# Editing an antibody Fv against a Roseateles plasmid stabilization protein

Target, a plasmid stabilization protein from Roseateles: MRVHLLPEAEQDLIAIHEYIARHDRRRALAFVLSLRDKIEALSHMPDAHPFIGRGDVRRRLHGRYVILFRLDLARSRVTVQRVLHSAQDLEKLELL

Starting Fv, numbered sequentially along each chain: VH: EVQLLESGGGLVQPGGSLRLSCAASGFDFEPYIMGWVRQAPGKGLEWVSSITGIIIQTYYADSVKGRFTISRDNSKNTLYLQMNSLRAEDTAVYYCAKGWAFKGSFYFDYWGQGTLVTVSS VL: DIQMTQSPSSLSASVGDRVTITCRASQYIRSSLNWYQQKPGKAPKLLIYSASSLQSGVPSRFSGSGSGTDFTLTISSLQPEDFATYYCQQTRTYPFTFGQGTKVEIK

This is the structural model for those sequences.
């Protein structure tokens, strides 16, 4: 399946890089590239990842971050909706 | 410290092609969304295209879809715009711009000086 | 596509005046609205992002307000260096459309 990011998820990756880069620029780039690897790996067995209990949204953990995504079977596509710090309140997220 | 330097503009006949380049320095190029924004003489700003950094995705204005291709080379810190099948209405100054995102908002925080593309017979 | 309409298209004002420029979106855009300043022969410069957040290095006389569809850029005390054209831009959805611009001329 192909992996696609919503604009909000693209923006989340920038924000994660900038948050870390304030303290460690080299670590910031290395970390967001490791997030990329986990996101791209969702093309393989994406249905192995648990639902979060909000519609058909699933999660994949990477460190202290959570990758939120849906399967779009009609387009044979994995749609990444958000990439957030795990301390955030998932119940209050606006997902679409 | 952030610098964006466009090049590759010039005079071209309708139906011709040009490749614009934008050399970036003063920041870690790879993670940022980059874009092209154009301004026809005496007119306003028009967004043309954007390309994401970490996971590559491309977006185009309808007026350029199928004719323009945005790309980037992270090893050279360079953004490109391949412009094919040029039309008179593509005549503009083309700006390279660096994107930033915060709290679900996206914006261009740094801009180059622009390069002029003139499409004329 | 979301159309962005600025008012006025141009204005003249004296140094020290309070200047207000409005921007209206054809659809709901939350607060995904930016303001740029462009001086003749120069590239645009970001002033305000997310409707009301001031970009670093921008003088505090600039402020933005609004949400939804109606937005305002305010210059509390116009300075000679504020002669420019001002553009709003929505970034809620692609294509990221700009307003037509507002030219501010100093009397």
């Amino acid at each position: 399946m192909r992996v696609h990011l919503l604009p909000e998820a693209e923006q989340d990756l920038i924000a994660i890089h900038e948050y870390i880069a304030r303290h460690d620029r080299r670590r910031a780039l290395a970390f967001v590239l490791s997030l990329r690897d986990k996101i791209e790996a969702l093309s393989h067995m994406p249905d192995a990842h648990p639902f979060i209990g909000r519609g058909d949204v699933r999660r994949r953990l990477h460190g202290r971050y959570v990758i939120l995504f849906r399967l779009d079977l009609a387009r044979s596509r994995v749609t990444v909706q958000r990439v957030l710090h795990s301390a955030q309140d998932l119940e209050k997220l606006e997902l679409l | 410290e952030v610098q964006l330097l466009e090049s590759g503009g010039g005079l071209v006949q309708p139906g011709g092609s040009l490749r614009l380049s934008c050399a970036a320095s003063g920041f870690d190029f790879e993670p940022y969304i980059m874009g092209w924004v154009r301004q026809a003489p005496g007119k306003g700003l028009e967004w043309v295209s954007s390309i994401t950094g970490i996971i590559i995705q491309t977006y185009y204005a309808d007026s350029v879809k199928g004719r323009f291709t945005i790309s980037r080379d992270n090893s050279k810190n360079t953004l490109y715009l391949q412009m094919n099948s040029l039309r008179a209405e593509d005549t503009a100054v083309y700006y390279c711009a660096k994107g930033w995102a915060f709290k679900g908002s996206f914006y261009f925080d740094y801009w180059g000086q622009g390069t002029l593309v003139t499409v004329s017979s | 596509d979301i159309q962005m309409t600025q008012s006025p298209s141009s204005l003249s004002a004296s140094v020290g005046d309070r200047v207000t420029i409005t921007c209206r979106a054809s659809q709901y855009i939350r607060s995904s609205l930016n303001w740029y300043q462009q001086k003749p022969g120069k590239a645009p410069k970001l002033l305000i992002y997310s409707a009301s957040s001031l970009q670093s290095g921008v003088p505090s006389r600039f402020s933005g307000s609004g949400s939804g569809t109606d937005f305002t850029l305010t210059i509390s005390s116009l300075q000679p260096e504020d002669f420019a054209t001002y553009y709003c831009q929505q970034t809620r959805t692609y294509p990221f459309t700009f307003g037509q611009g507002t030219k501010v001329e100093i009397k």

All structures and outcomes here came from computational prediction, and none was checked by experiment.

## Round 1: heavy-chain Tyr59→Leu

Heavy-chain Tyr59→Leu was predicted to be unfavorable for binding. In CDR-H2, the tyrosine had rested against target Glu10 and hydrogen-bonded to it. Leucine, shorter and without a hydroxyl, made no lasting contact. Heavy-chain Ile33 picked up some packing with that glutamate, apparently too little to compensate.

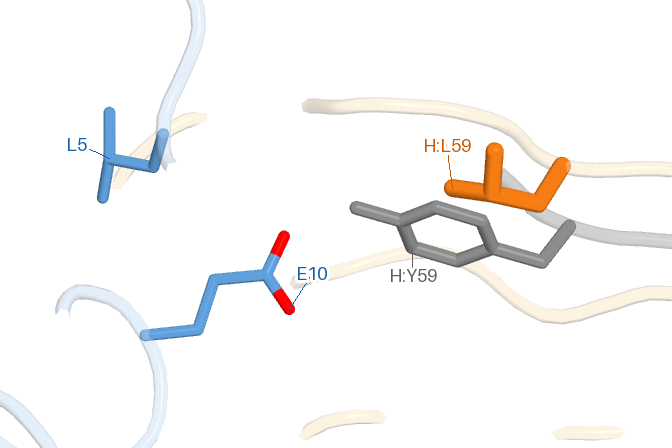
Heavy-chain Tyr59→Leu, with the old side chain in gray, the new one in orange, and target Leu5 and Glu10 in blue. In every panel, a dashed line is a polar contact in that particular model; only those that persist from model to model count as bonds in the text.

## Round 2: heavy-chain Phe106→Asp

Under heavy-chain Phe106→Asp, predicted affinity moved downward. This CDR-H3 position touched target Gln11 before and after, and heavy-chain Asp28 even gained a hydrogen bond to target His17. A small carboxylate, costly to strip of water, was probably a poor substitute for the broad aromatic surface.

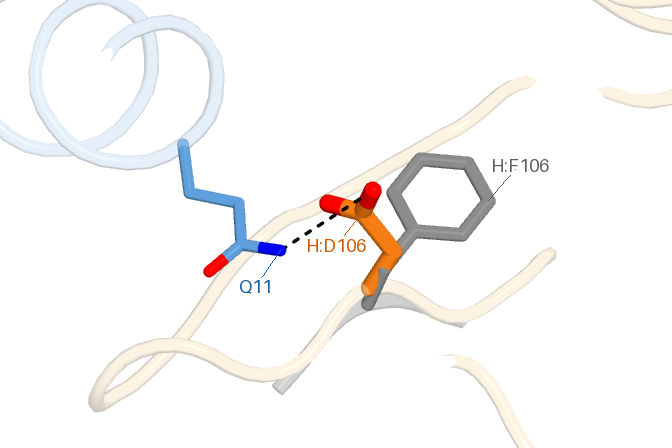
Heavy-chain Phe106→Asp beside target Gln11.

## Round 3: heavy-chain Ala101→Tyr

With heavy-chain Ala101→Tyr, computed affinity diminished versus the current lead, still the starting design. Both side chains lay against target Gln11 and Ile14, but the surroundings changed: target Ile14 lost heavy-chain Tyr32 and gained heavy-chain Trp100. The rearrangement suggested that a large ring crowded this part of CDR-H3.

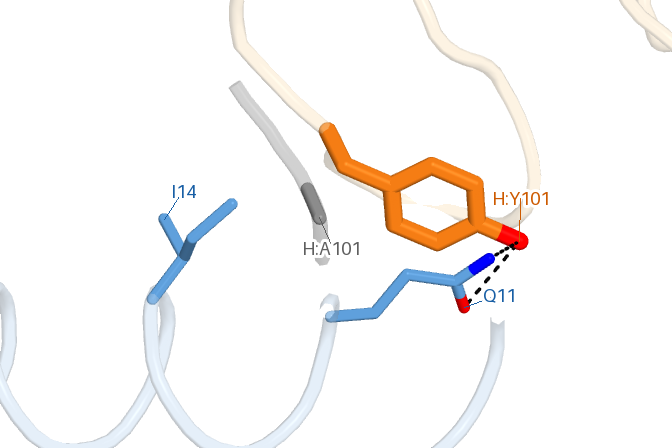
Heavy-chain Ala101→Tyr with target Gln11 and Ile14.

## Round 4: heavy-chain Thr52→Lys

Heavy-chain Thr52→Lys strongly destabilized the modelled complex. The CDR-H2 threonine had sat against target Glu10, and with lysine the Fv could no longer be placed reliably. A positive charge near glutamate looked attractive on paper, but the long side chain may simply have had no room.

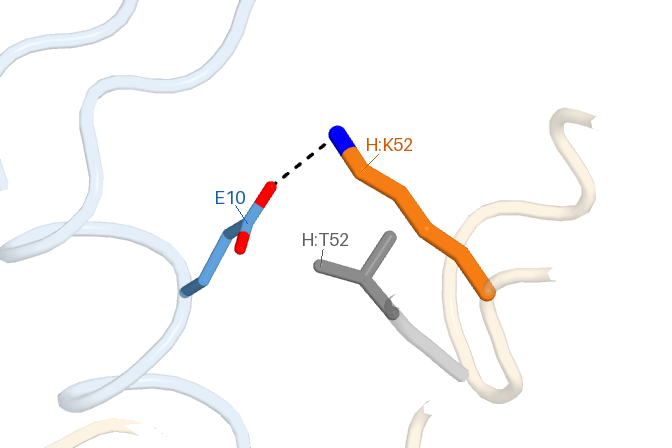
Heavy-chain Thr52→Lys with target Glu10.

## Round 5: heavy-chain Thr52→Ser

After heavy-chain Thr52→Ser, the Fv was expected to bind tighter. Serine preserved the packing against target Glu10 and added a hydrogen bond to it. Removing threonine's methyl group plausibly freed the hydroxyl to turn toward the carboxylate. This design became the current lead, and the edit was carried forward.

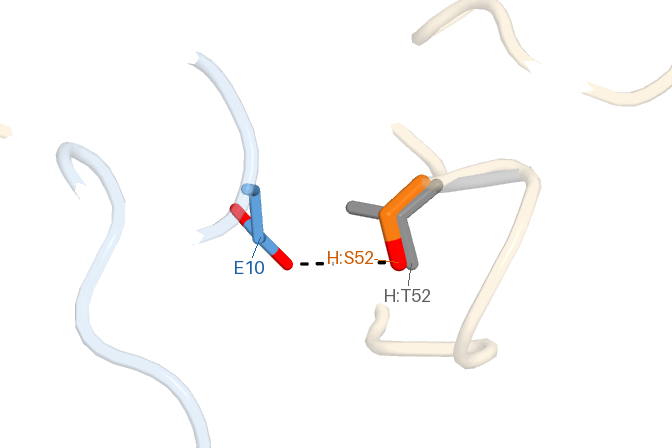
Heavy-chain Thr52→Ser with target Glu10.

## Round 6: heavy-chain Pro31→Ser

Heavy-chain Pro31→Ser came out as highly unfavorable in the prediction. The CDR-H1 proline had leaned on target His17, whereas serine only grazed target Ile14, and the Fv adopted a different pose. Proline probably supplied both a nonpolar surface and a backbone restraint that held the loop in shape.

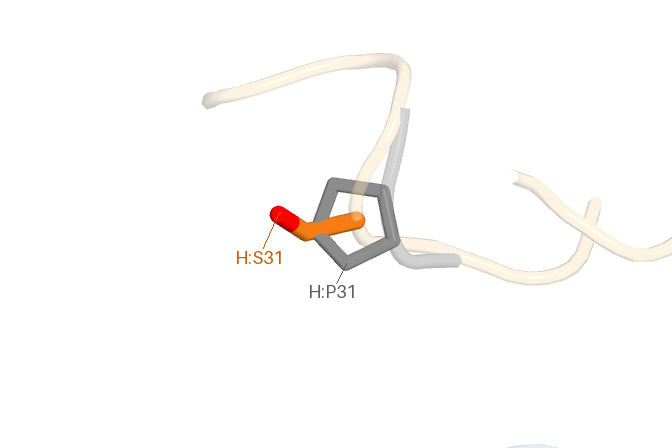
Heavy-chain Pro31→Ser, with the old binder laid onto the new pose and no target residue near enough to draw.

## Round 7: heavy-chain Ile55→Gly

Under heavy-chain Ile55→Gly, predicted affinity fell steeply. This CDR-H2 isoleucine had nestled among target Leu5, Arg36 and Ile39, and without it no dependable binding arrangement emerged. Glycine likely left a largely hydrophobic patch uncovered while also making the loop more flexible.

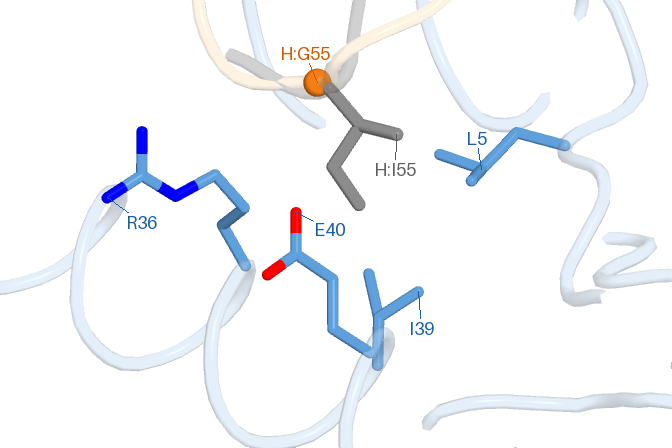
Heavy-chain Ile55→Gly with target Leu5, Arg36, Ile39 and Glu40.

## Round 8: heavy-chain Gln57→Ile

Heavy-chain Gln57→Ile left computed affinity far below that of the current lead. From CDR-H2, glutamine had hydrogen-bonded to target His4, Glu10 and the backbone of Leu5. An isoleucine side chain cannot form such bonds, which may explain why the Fv found no convincing position on the target.

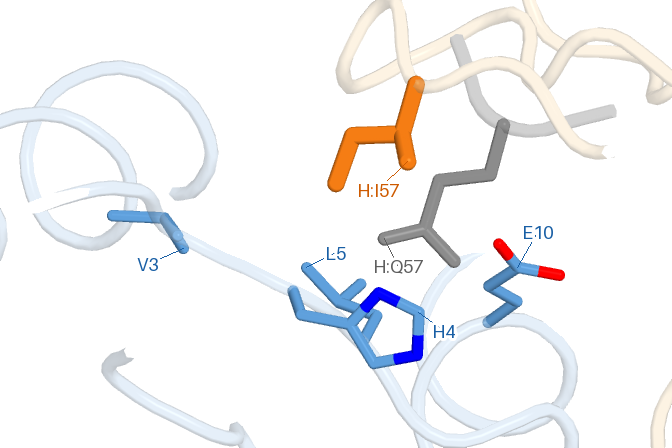
Heavy-chain Gln57→Ile with target Val3, His4, Leu5 and Glu10.

## Round 9: heavy-chain Tyr59→Ile

Heavy-chain Tyr59→Ile greatly destabilized the predicted complex. Like leucine, isoleucine lost hold of target Glu10, and this time heavy-chain Ser52 let go of it too. Light-chain Tyr94 gained a hydrogen bond to that glutamate, and light-chain Arg92 a salt bridge to target Glu8. These gains seemed unable to replace the original CDR-H2 network.

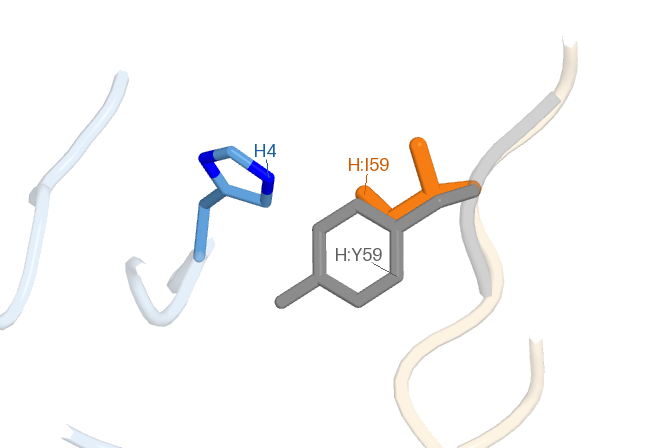
Heavy-chain Tyr59→Ile with target His4, the old binder laid onto the new pose.

## Round 10: heavy-chain Ile54→Phe

After heavy-chain Ile54→Phe, the Fv was expected to bind more loosely. The CDR-H2 isoleucine had fitted against target Leu13, Val32 and Arg36. Phenylalanine kept the leucine and valine but traded the arginine for target Leu29 and Leu33. Light-chain Arg30 and Arg92 also formed salt bridges to target Glu94 and Glu8, respectively. The contacts did not clearly explain the loss, though isoleucine's shape may have suited the site better.

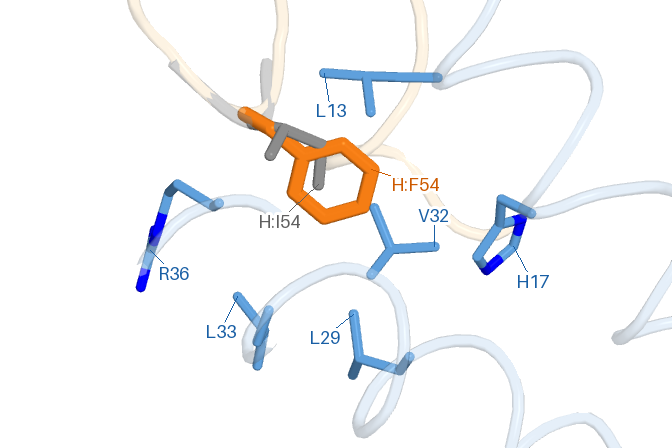
Heavy-chain Ile54→Phe with target Leu13, His17, Leu29, Val32, Leu33 and Arg36.

## Round 11: light-chain Tyr94→Lys

Light-chain Tyr94→Lys was computed to be unfavorable. The CDR-L3 tyrosine had lain against target Pro7, while lysine only brushed target Pro7 and Glu10 and formed no salt bridge. Aromatic rings pair well with proline, and losing that pairing probably outweighed new heavy-chain contacts with target His17 and Leu29.

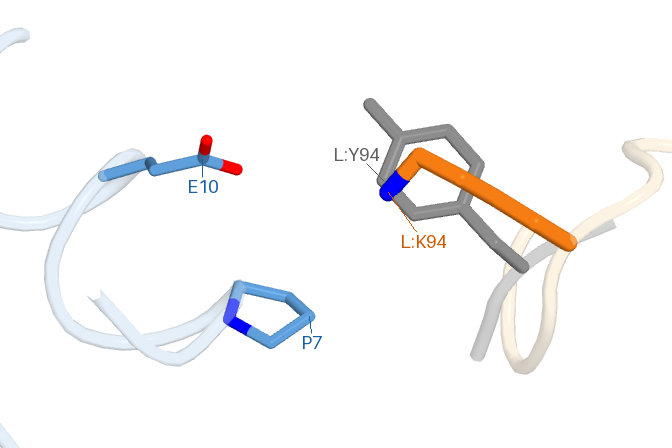
Light-chain Tyr94→Lys with target Pro7 and Glu10.

## Round 12: light-chain Arg30→Trp

Under light-chain Arg30→Trp, modelled affinity went down. In the current lead, this CDR-L1 arginine formed a salt bridge with target Glu8. Tryptophan removed the charge and found no stable contact of its own, suggesting that charge pairing mattered more here than bulk.

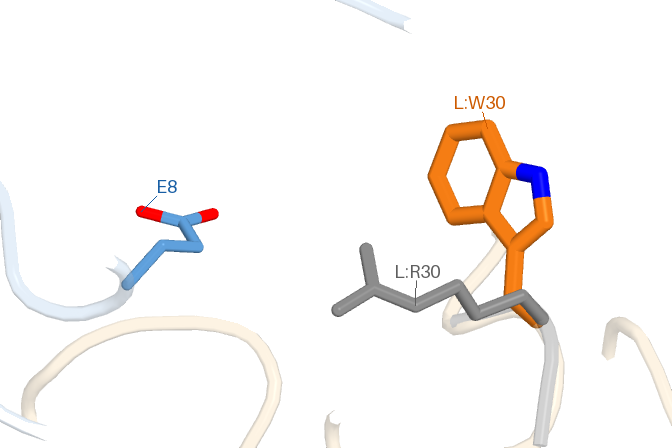
Light-chain Arg30→Trp with target Glu8.

## Round 13: heavy-chain Phe27→Asp

With heavy-chain Phe27→Asp, predicted affinity stayed about level with the current lead. The CDR-H1 phenylalanine had made no persistent target contact, whereas aspartate met target Arg25 in a salt bridge. Exposed salt bridges often yield little, and removing the ring may have cost the loop some internal support. The edit was not kept.

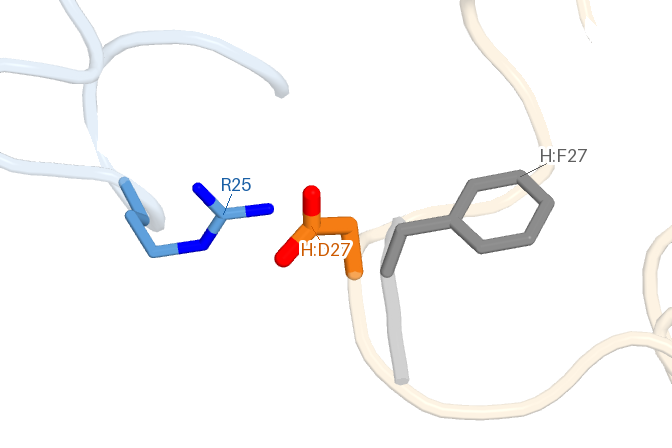
Heavy-chain Phe27→Asp with target Arg25.

## Round 14: heavy-chain Tyr59→Asp

Heavy-chain Tyr59→Asp destabilized the computed complex. Aspartate hydrogen-bonded to target His4 but put a negative charge near target Glu10, tyrosine's former partner. The pose shifted, and although new packing appeared elsewhere, heavy-chain Glu30 lost its salt bridge to target Arg36. Heavy-chain Pro31 and Tyr32 also came away from target His17 and Ile14, respectively. Charge repulsion plausibly contributed to the shift.

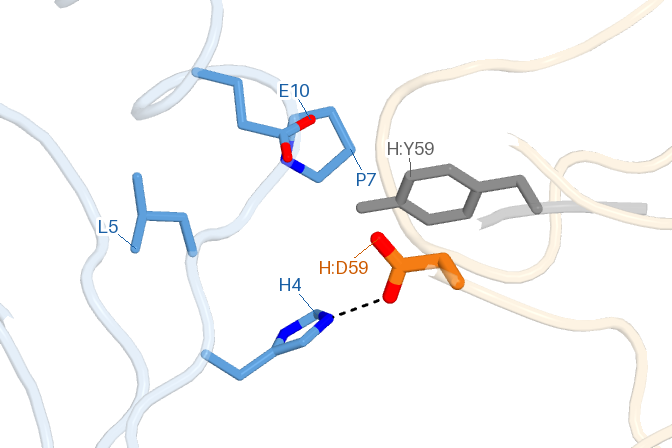
Heavy-chain Tyr59→Asp with target His4, Leu5, Pro7 and Glu10.

## Round 15: heavy-chain Gln57→Met

After heavy-chain Gln57→Met, the Fv was expected to bind much more loosely. Methionine touched target His4 and Leu5, but glutamine's hydrogen bonds vanished, and heavy-chain Ser52 lost its grip on target Glu10. Both a branched and a flexible nonpolar replacement had now fared badly, pointing to the amide as the important feature.

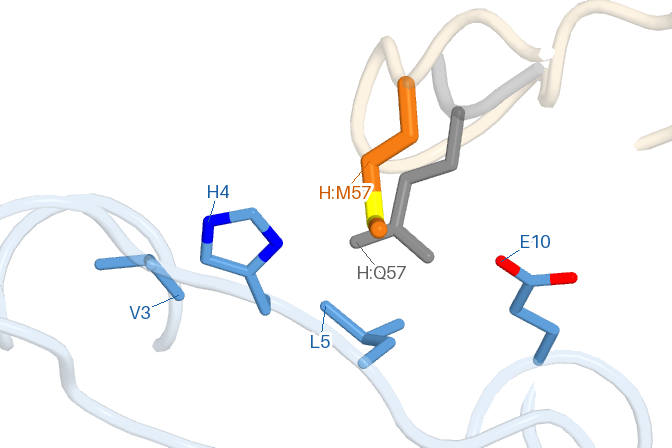
Heavy-chain Gln57→Met with target Val3, His4, Leu5 and Glu10.

## Round 16: heavy-chain Ala101→Ile

Heavy-chain Ala101→Ile was predicted to be unfavorable. Isoleucine reached only the target residues that alanine had already touched, Gln11 and Ile14, and a new hydrogen bond from heavy-chain Asp28 to target His17 did not rescue it. As with tyrosine, the likely reading was that this spot preferred a small side chain.

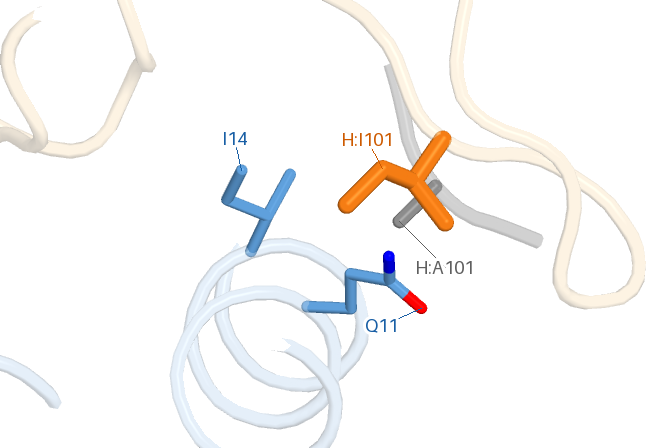
Heavy-chain Ala101→Ile with target Gln11 and Ile14.

## Round 17: heavy-chain Trp100→Asn

Under heavy-chain Trp100→Asn, predicted affinity moved upward. This CDR-H3 position stayed against target Glu18, and heavy-chain Pro31 gained packing with target Leu29. A compact polar amide may have suited the charged neighbor better than a bulky indole, though the contacts alone did not settle the reason. The edit was kept.

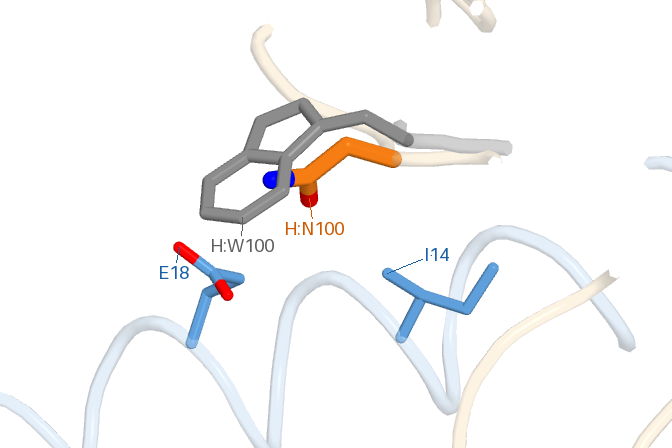
Heavy-chain Trp100→Asn with target Ile14 and Glu18.

## The resulting design

The best design combined heavy-chain Thr52→Ser/Trp100→Asn and was predicted to bind far better than the starting Fv, with a confidently modelled interface.

Its sequence: VH: EVQLLESGGGLVQPGGSLRLSCAASGFDFEPYIMGWVRQAPGKGLEWVSSISGIIIQTYYADSVKGRFTISRDNSKNTLYLQMNSLRAEDTAVYYCAKGNAFKGSFYFDYWGQGTLVTVSS VL: DIQMTQSPSSLSASVGDRVTITCRASQYIRSSLNWYQQKPGKAPKLLIYSASSLQSGVPSRFSGSGSGTDFTLTISSLQPEDFATYYCQQTRTYPFTFGQGTKVEIK

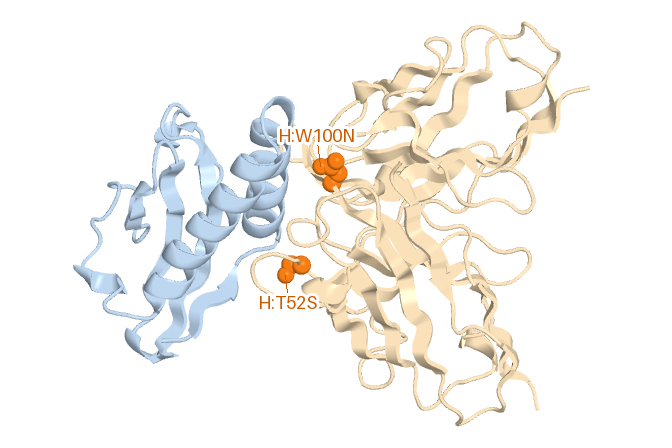
The whole final complex, with the target in pale blue, the binder in pale orange, and the side chains from heavy-chain Thr52→Ser/Trp100→Asn as orange spheres.

## What this target wants from a binder

The predictions favored a hydrogen-bond network around target Glu10, built from a small hydroxyl at heavy-chain Ser52, an amide at Gln57 and a phenol at Tyr59. The same amide also held the target's strand backbone at Leu5. Alongside it, they favored branched hydrophobic residues: heavy-chain Ile54 against target Leu13, Val32 and Arg36, and heavy-chain Ile55 against target Leu5, Arg36 and Ile39.

Along the target helix from Gln11 to Glu18, the preferred heavy-chain residues were a rigid Pro31, a compact polar Asn100, a small Ala101 and an aromatic Phe106. Light-chain Tyr94 supplied a ring for target Pro7, and light-chain Arg30 a positive charge for target Glu8.

On the heavy chain, the predictions argued against lysine at 52, nonpolar replacements at 57, aliphatic or acidic residues at 59, extra bulk at 54 or 101, and stripping away the packing at 31, 55 or 106. New contacts elsewhere generally did not make up for disturbing these positions.